Designing a nanobody against YafO

An arginine stands next to the last residue of YafO, an mRNA interferase toxin from Escherichia coli, where acidic side chains of the starting nanobody meet it. All structures and binding outcomes here are computed predictions, and none comes from an assay.

Target: MRVFKTKLIRLQLTAEELDALTADFISYKRDGVLPDIFGRDALYDDSFTWPLIKFERVAHIHLANENNPFPPQLRQFSRTNDEAHLVYCQGAFDEQAWLLIAILKPEPHKLARDNNQMHKIGKMAEAFRMRF

Starting binder: ELQLVESGGGLVQAGGSLTVSCAASGFTVSSYDMGWSRQAPGKERELVAGINENGNTRYADTVKGRFTISRDNAKNTLYLQMNSLKPEDTAMYYCARFEIDEDDFDLSPYWGQGTQVTVSG

A model of the two together, with the target as the first chain:
């Protein structure tokens, strides 16, 4: 499994933060282990989703953090957090290739409606998925 | 000199088939990621089919199962076979050579001049 990172996410996180996130992502996708900070995982597919984001099958994972943890109950199927989302996509040709694109915070739903920003995210996914 | 020359466009009835071609010169088609994009009036150009340098193919959901991208390395030519055509497939079809910057995943297209496909009915 290969996990690639955009320049954008490298600028949003320290190297240590990105390494930890990458390890959690690998544990999740390869081994099926849901990390404590990962919640709902879904494609962007609502009526406001920018067309390129749908076309390139860009997805997001809801992230817990110190200020907005998931509920104290045991793990739930629809663990959600609207303070931060990890934006990513899978390769078009190589199922073992993944791209971590960006962190959307602090208002990830509002940010996902910014067509200019989402177009740029979609273009990065398009480039990755042309090769991988 | 680098050139991409599309041909084979035309008028076709809905349900029909058409093959468009892209003759490349100045570079080797099999050494690059290549694709077909289309642009309908008033819309943005969209990728409909791609073939990477390893020969892997991808398709837009709107054309998957109906369109086939291929290349003939001996003729240095890219093809798009379009079957079960619909009026919404009406567009200018562009051949593209892509270069990818893997540090920031920026896709740099070189476009041909395009060939018009018009689907009636």
């Amino acid at each position: 499994m290969r996990v690639f990172k955009t320049k954008l996410i490298r600028l949003q996180l320290t190297a240590e933060e990105l390494d930890a996130l990458t390890a959690d992502f690998i544990s999740y996708k390869r081994d099926g282990v849901l990390p404590d900070i990962f919640g709902r995982d879904a494609l962007y597919d609502d009526s406001f989703t920018w067309p390129l984001i749908k076309f390139e099958r860009v997805a997001h994972i809801h992230l817990a953090n110190e200020n907005n943890p998931f509920p104290p109950q045991l793990r739930q199927f629809s663990r959600t957090n609207d303070e931060a989302h990890l934006v990513y996509c899978q390769g078009a040709f190589d199922e073992q290739a993944w791209l971590l694109i960006a962190i959307l915070k602090p208002e990830p739903h509002k940010l996902a409606r910014d067509n200019n920003q989402m177009h740029k995210i979609g273009k990065m996914a398009e480039a990755f998925r042309m090769r991988f | 000199e680098l050139q991409l020359v599309e041909s084979g466009g035309g008028l076709v009835q809905a349900g029909g088939s058409l093959t468009v071609s892209c003759a490349a010169s100045g570079f080797t088609v099999s050494s690059y990621d290549m694709g077909w994009s289309r642009q309908a009036p008033g819309k943005e150009r969209e990728l409909v089919a791609g073939i990477n340098e390893n020969g892997n193919t991808r398709y837009a959901d709107t054309v998957k199962g109906r369109f086939t991208i291929s290349r003939d390395n001996a003729k240095n030519t890219l093809y798009l076979q379009m079957n079960s055509l619909k009026p919404e497939d009406t567009a200018m079809y562009y051949c593209a050579r892509f270069e990818i910057d893997e540090d920031d995943f920026d896709l740099s297209p070189y476009w041909g001049q395009g060939t018009q496909v018009t689907v009636s009915g």

Numbering is sequential along each chain, not by an antibody scheme. The arginine is the target's R131. Each mutant alters the reference, meaning the best binder so far, and is compared with it.

1. Q: Would E102->Y/F105->N help or hurt the predicted interaction? A: Hurt, badly. In CDR3, E102 forms a salt bridge with target R131, while F105 fills a hydrophobic patch around target F4, L99, M124 and F128. The mutant has no reliable pose, perhaps because nothing here compensates for those contacts.

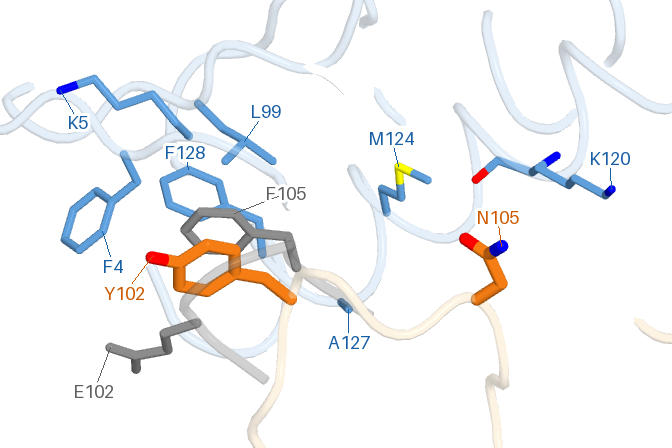
E102->Y/F105->N near target F4, M124 and F128 (blue), with old side chains (gray) overlaid on the new (orange). Each close-up shows one of several predicted models, with close polar atoms joined by dashes; the text counts only contacts that most of the models share.

2. Q: Would you expect R58->N/F105->R to loosen the binder's hold? A: Yes, the modelled hold loosens greatly, with no dependable pose. In CDR2, R58 pairs with target E56 and lies against F55 and F93. Removing its charge, or bringing a charge to the hydrophobic patch, could be responsible.

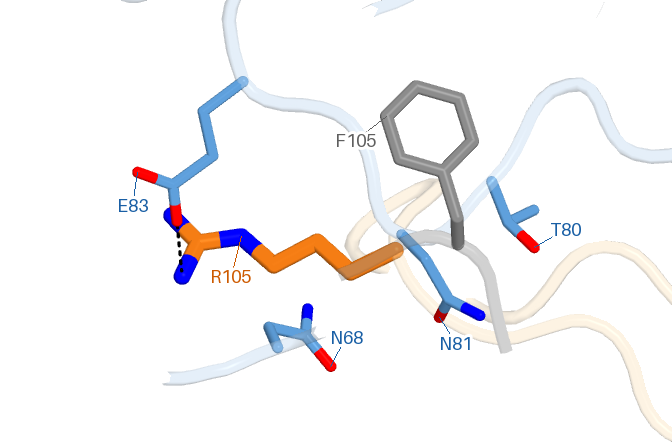
F105->R, overlaid in the new pose, near target N68, T80 and E83.

3. Q: Is predicted binding better with D33->A/E102->Y/F105->N? A: Yes, and this becomes the reference. In CDR1, A33 gives up a salt bridge but rests against target M130 and R131. Y102 takes over target F4 and F128, while N105 hydrogen-bonds to the backbone of target L8. Only D33->A separates this from mutant 1, so it makes the difference, possibly by fitting a tight space better.

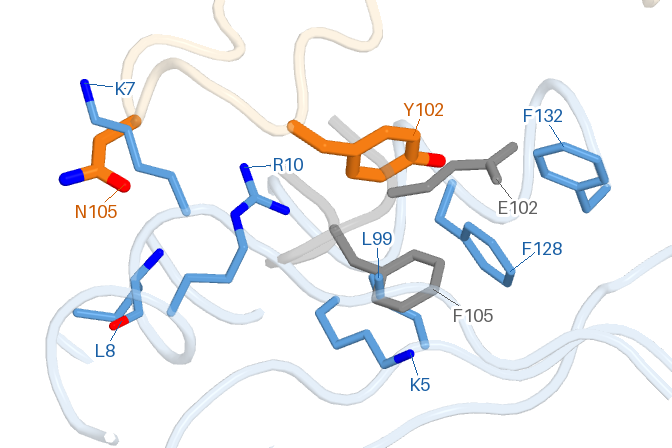
E102->Y/F105->N, overlaid in the new pose, near target K7, L8 and F128.

4. Q: Does D104->W/L107->Y sacrifice binding strength? A: No, predicted strength improves, and both CDR3 mutations are kept. D104 only grazes target K7, whereas W104 lies against L8 and M124. Position 107 shifts from target M124 to K123 and A127. Broader nonpolar contact may explain the gain.

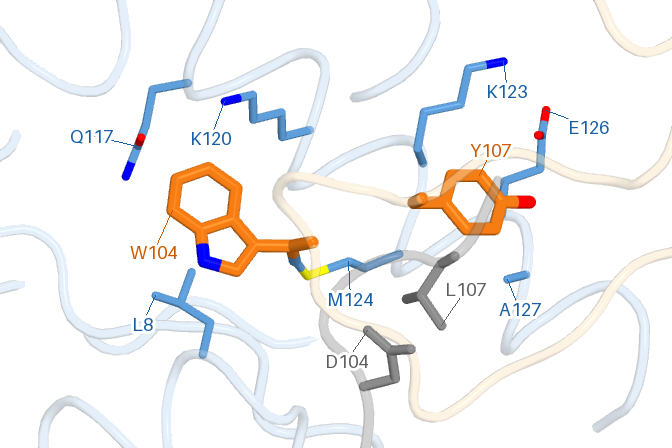
D104->W/L107->Y, overlaid in the new pose, near target L8, K123, M124 and A127.

5. Q: Does F98->G/I100->D/Y107->L raise, lower or preserve predicted binding? A: Lowers it sharply, leaving no trustworthy pose. In the reference's CDR3, F98 covers target E126 and M130, while I100 and Y107 meet target A127. Removing rings and adding charge probably undermines this packing.

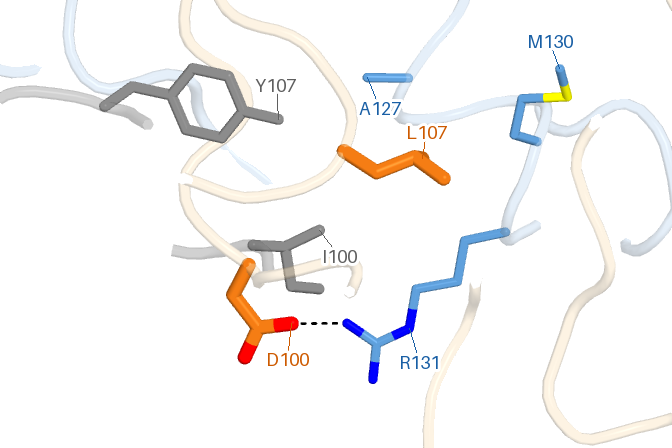
I100->D/Y107->L, overlaid in the new pose, near target A127, M130 and R131.

6. Q: What does E53->D do to predicted affinity? A: Lowers it. In CDR2, E53 forms a salt bridge with target R131, which D53 hardly reaches. The charge is unchanged, so length seems to matter, and new CDR3 contacts do not make up the loss.

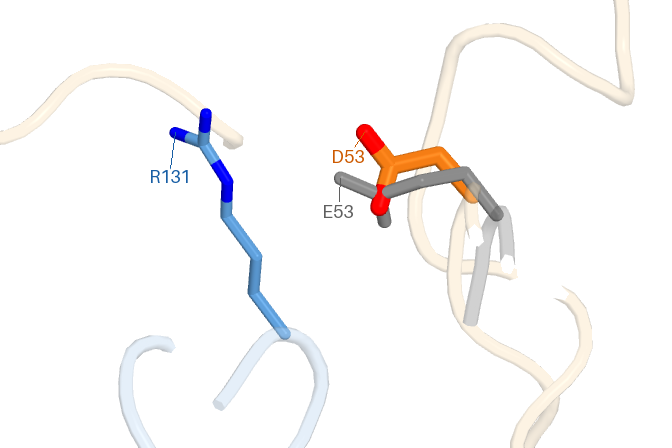
E53->D beside target R131.

7. Q: Would N54->G/W104->L help or hurt the predicted interaction? A: Probably hurt. Position 54 in CDR2 has no lasting contact either way. L104 keeps tryptophan's partners, target L8 and M124, and adds K120, so the contacts do not explain a decline.

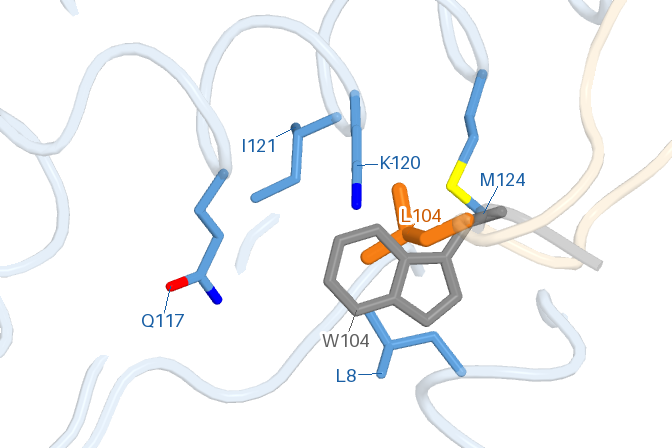
W104->L near target L8, K120 and M124.

8. Q: Would you expect R58->F/I100->D to loosen the hold? A: Yes, the computed hold is far looser and the pose uncertain. Phenylalanine cannot keep R58's salt bridge to target E56, and aspartate puts charge where I100 meets target A127. Either could be costly.

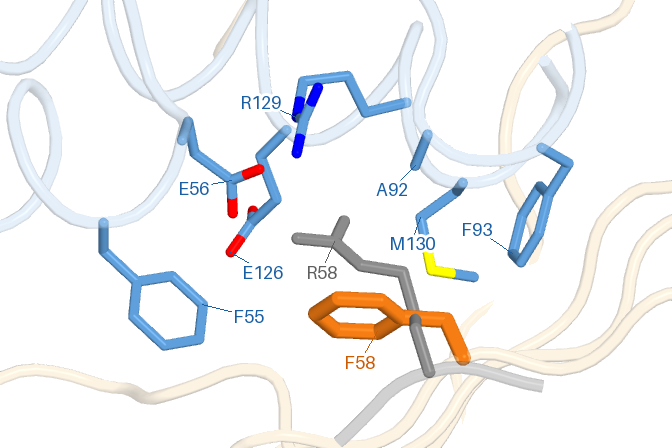
R58->F near target F55, E56 and F93.

9. Q: Is predicted binding better with N56->W/N105->E? A: No, worse. Position 56 in CDR2 still touches target F93, and E105 gains a salt bridge to target K7 where N105 has no stable contact. Binder N52 stops packing against target R131, but the contacts give no clear explanation.

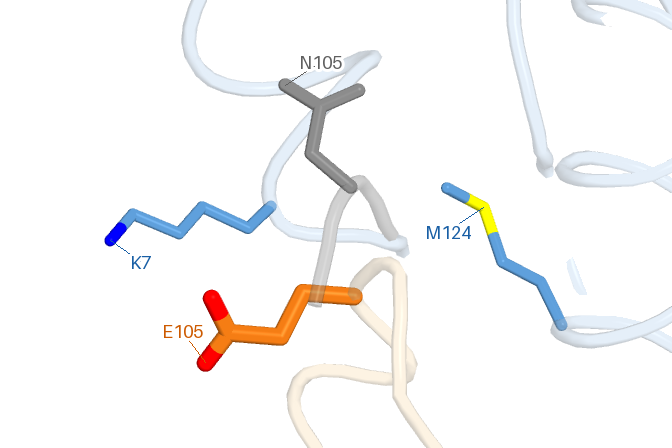
N105->E, overlaid in the new pose, near target K7 and M124.

10. Q: Does A33->W/I100->W sacrifice binding strength? A: Yes, much predicted strength is lost, and no convincing pose emerges. A33 sits against target M130 and R131, and I100 against target A127. Tryptophan may be too bulky for one or both places.

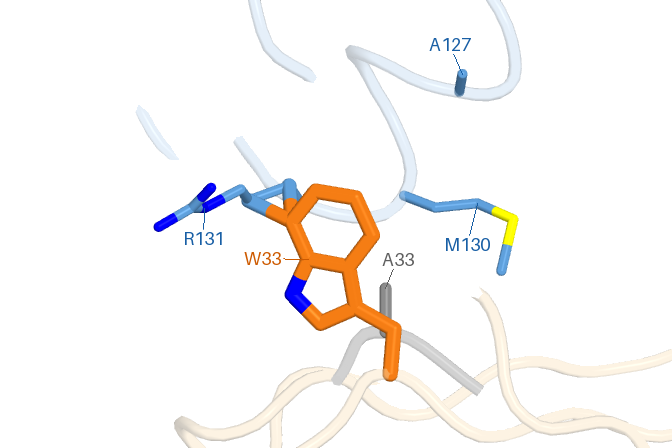
A33->W near target A127, M130 and R131.

11. Q: Does E99->P/W104->L raise, lower or preserve predicted binding? A: Raises it, giving a new reference. In CDR3, E99 has no consistent partner, but P99 touches target A127. L104 trades target L8 for L99 and keeps M124, while binder I100 gains a backbone hydrogen bond to target R131. Since L104 brings no gain in mutant 7, proline may be shaping the loop, though it is not tested alone.

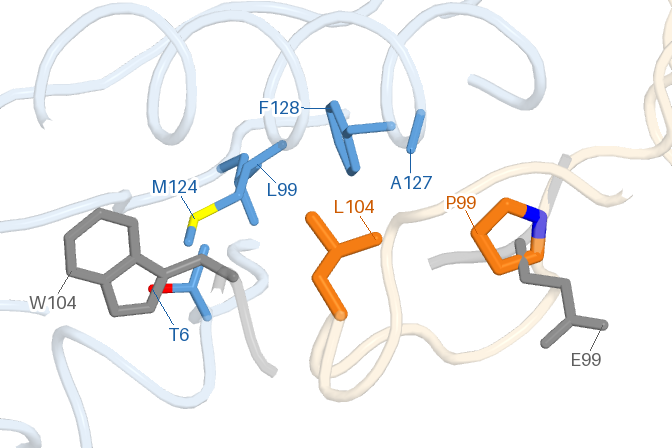
E99->P/W104->L, overlaid in the new pose, near target L99, M124 and A127.

12. Q: What does F98->L do to predicted affinity? A: Lowers it greatly, and the pose becomes unreliable. F98 spans target E126 and M130. Leucine is also hydrophobic, so the ring's size and flat shape appear to matter.

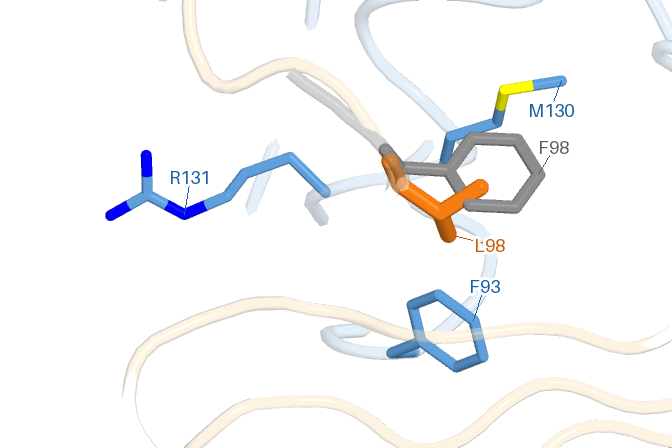
F98->L, overlaid in the new pose, near target F93, M130 and R131.

13. Q: Would N105->F/Y107->L help or hurt the predicted interaction? A: Hurt. Position 105 leaves target K7 for M124, A127 and F128, while position 107 loses target K120. Binder I100 also loses its hydrogen bond to target R131, suggesting that the new packing disturbs the loop.

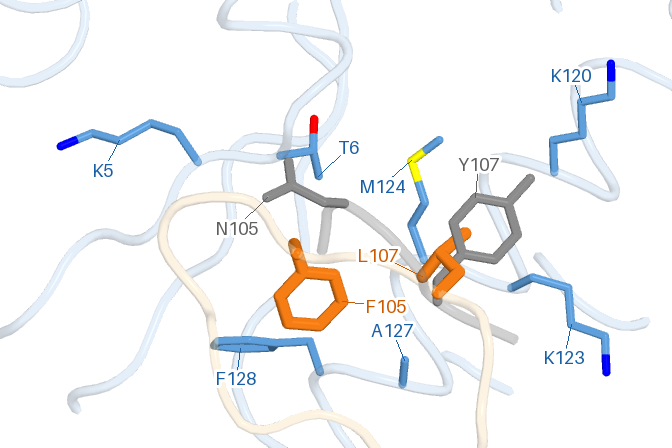
N105->F/Y107->L near target K123, M124, A127 and F128.

14. Q: Would you expect A33->Y/N52->V/N56->V to loosen the hold? A: Yes, the modelled hold is much weaker, without a credible pose. Both CDR2 asparagines touch target F93, and N52 hydrogen-bonds to the backbone of target R131, which a valine side chain cannot do. Tyrosine may also crowd A33's place beside target M130.

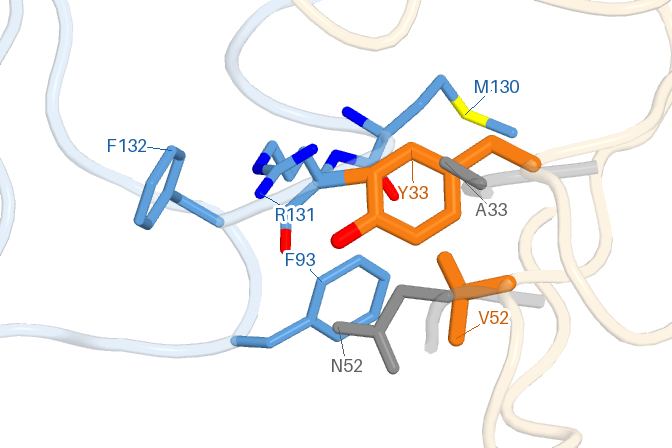
A33->Y/N52->V near target F93, M130 and R131.

15. Q: Is predicted binding better with N56->V/Y102->F/Y107->K? A: No, far worse. V56 keeps target F93, and F102 reaches further into the hydrophobic patch. However, K107 loses nearly all of tyrosine's contact with target K120, K123 and M124, plausibly through repulsion between lysines. Binder N52 also loses its hydrogen bond.

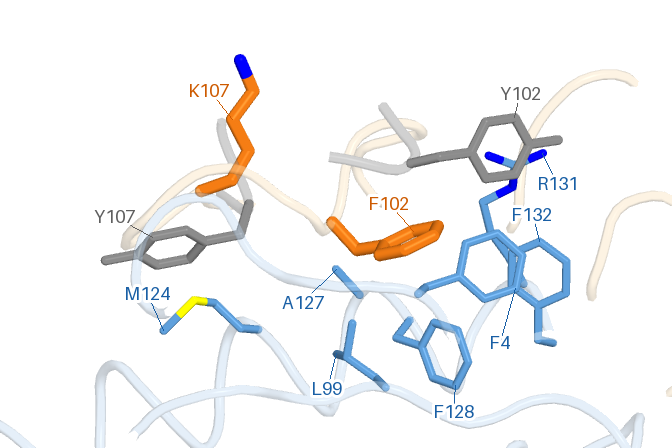
Y102->F/Y107->K, overlaid in the new pose, near target F4, M124 and F128.

16. Q: Does A33->F/Y102->E sacrifice binding strength? A: Yes, predicted strength falls steeply, with no settled pose. A ring may not fit where A33 meets target M130 and R131. Y102's ring, which lies against target F4, R131 and F132, is also gone, and this mutant alone cannot separate the effects.

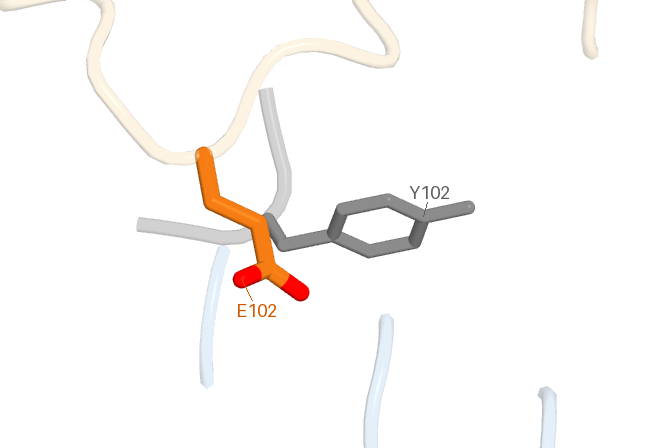
Y102->E, overlaid in the new pose, with no target residue close enough to draw.

17. Q: Does Y102->E alone raise, lower or preserve predicted binding? A: Raises it, and this becomes the reference. E102 keeps only target F4 among tyrosine's partners, so the contacts do not explain the gain. The comparison does trace mutant 16's loss to A33->F.

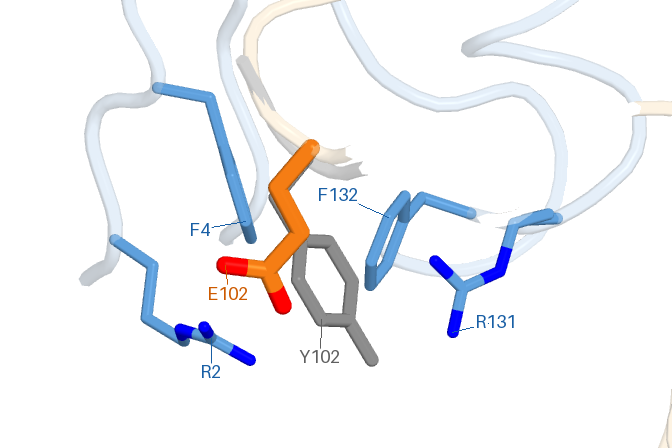
Y102->E near target R2, F4, R131 and F132.

18. Q: What does A33->Y/D103->S/Y107->M do to predicted affinity? A: Lowers it drastically, leaving the pose in doubt. D103 in CDR3 bonds to target K7 backbone to backbone, which serine could in principle preserve. Crowding at binder position 33, or losing Y107's ring against target K120, K123 and M124, seems a likelier cause.

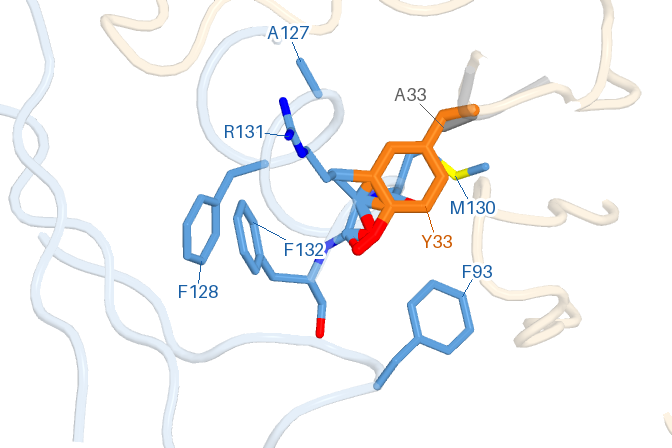
A33->Y near target F93, M130 and R131.

The best design is mutant 17, predicted to bind far better than the start and with a confidently modelled interface. Its net mutations are D33->A/E99->P/D104->L/F105->N/L107->Y.

Final binder: ELQLVESGGGLVQAGGSLTVSCAASGFTVSSYAMGWSRQAPGKERELVAGINENGNTRYADTVKGRFTISRDNAKNTLYLQMNSLKPEDTAMYYCARFPIDEDLNDYSPYWGQGTQVTVSG

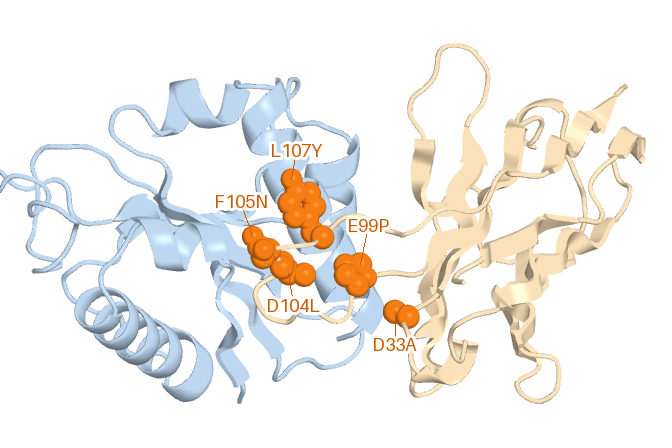
The final complex, with the target pale blue, the binder pale orange and side chains that differ from the start as orange spheres.

The predictions favor a binder that closes around target M130 and R131. That means a small residue at 33, an aromatic ring at 98 and glutamate's reach at 53. They also favor retaining hydrogen-bonding N52, nonpolar I100 and positive R58 opposite target E56, although these are changed only in combinations.

Along CDR3, they favor P99 together with a hydrophobic L104 against target L99 and M124, glutamate over tyrosine at 102 in that setting, and neutral N105 beside target K7. Tyrosine suits position 107, lying along target K120, K123 and M124. They argue against bulky rings at 33 and smaller side chains at 53 or 98 and, less certainly, against aspartate at 100 or lysine at 107.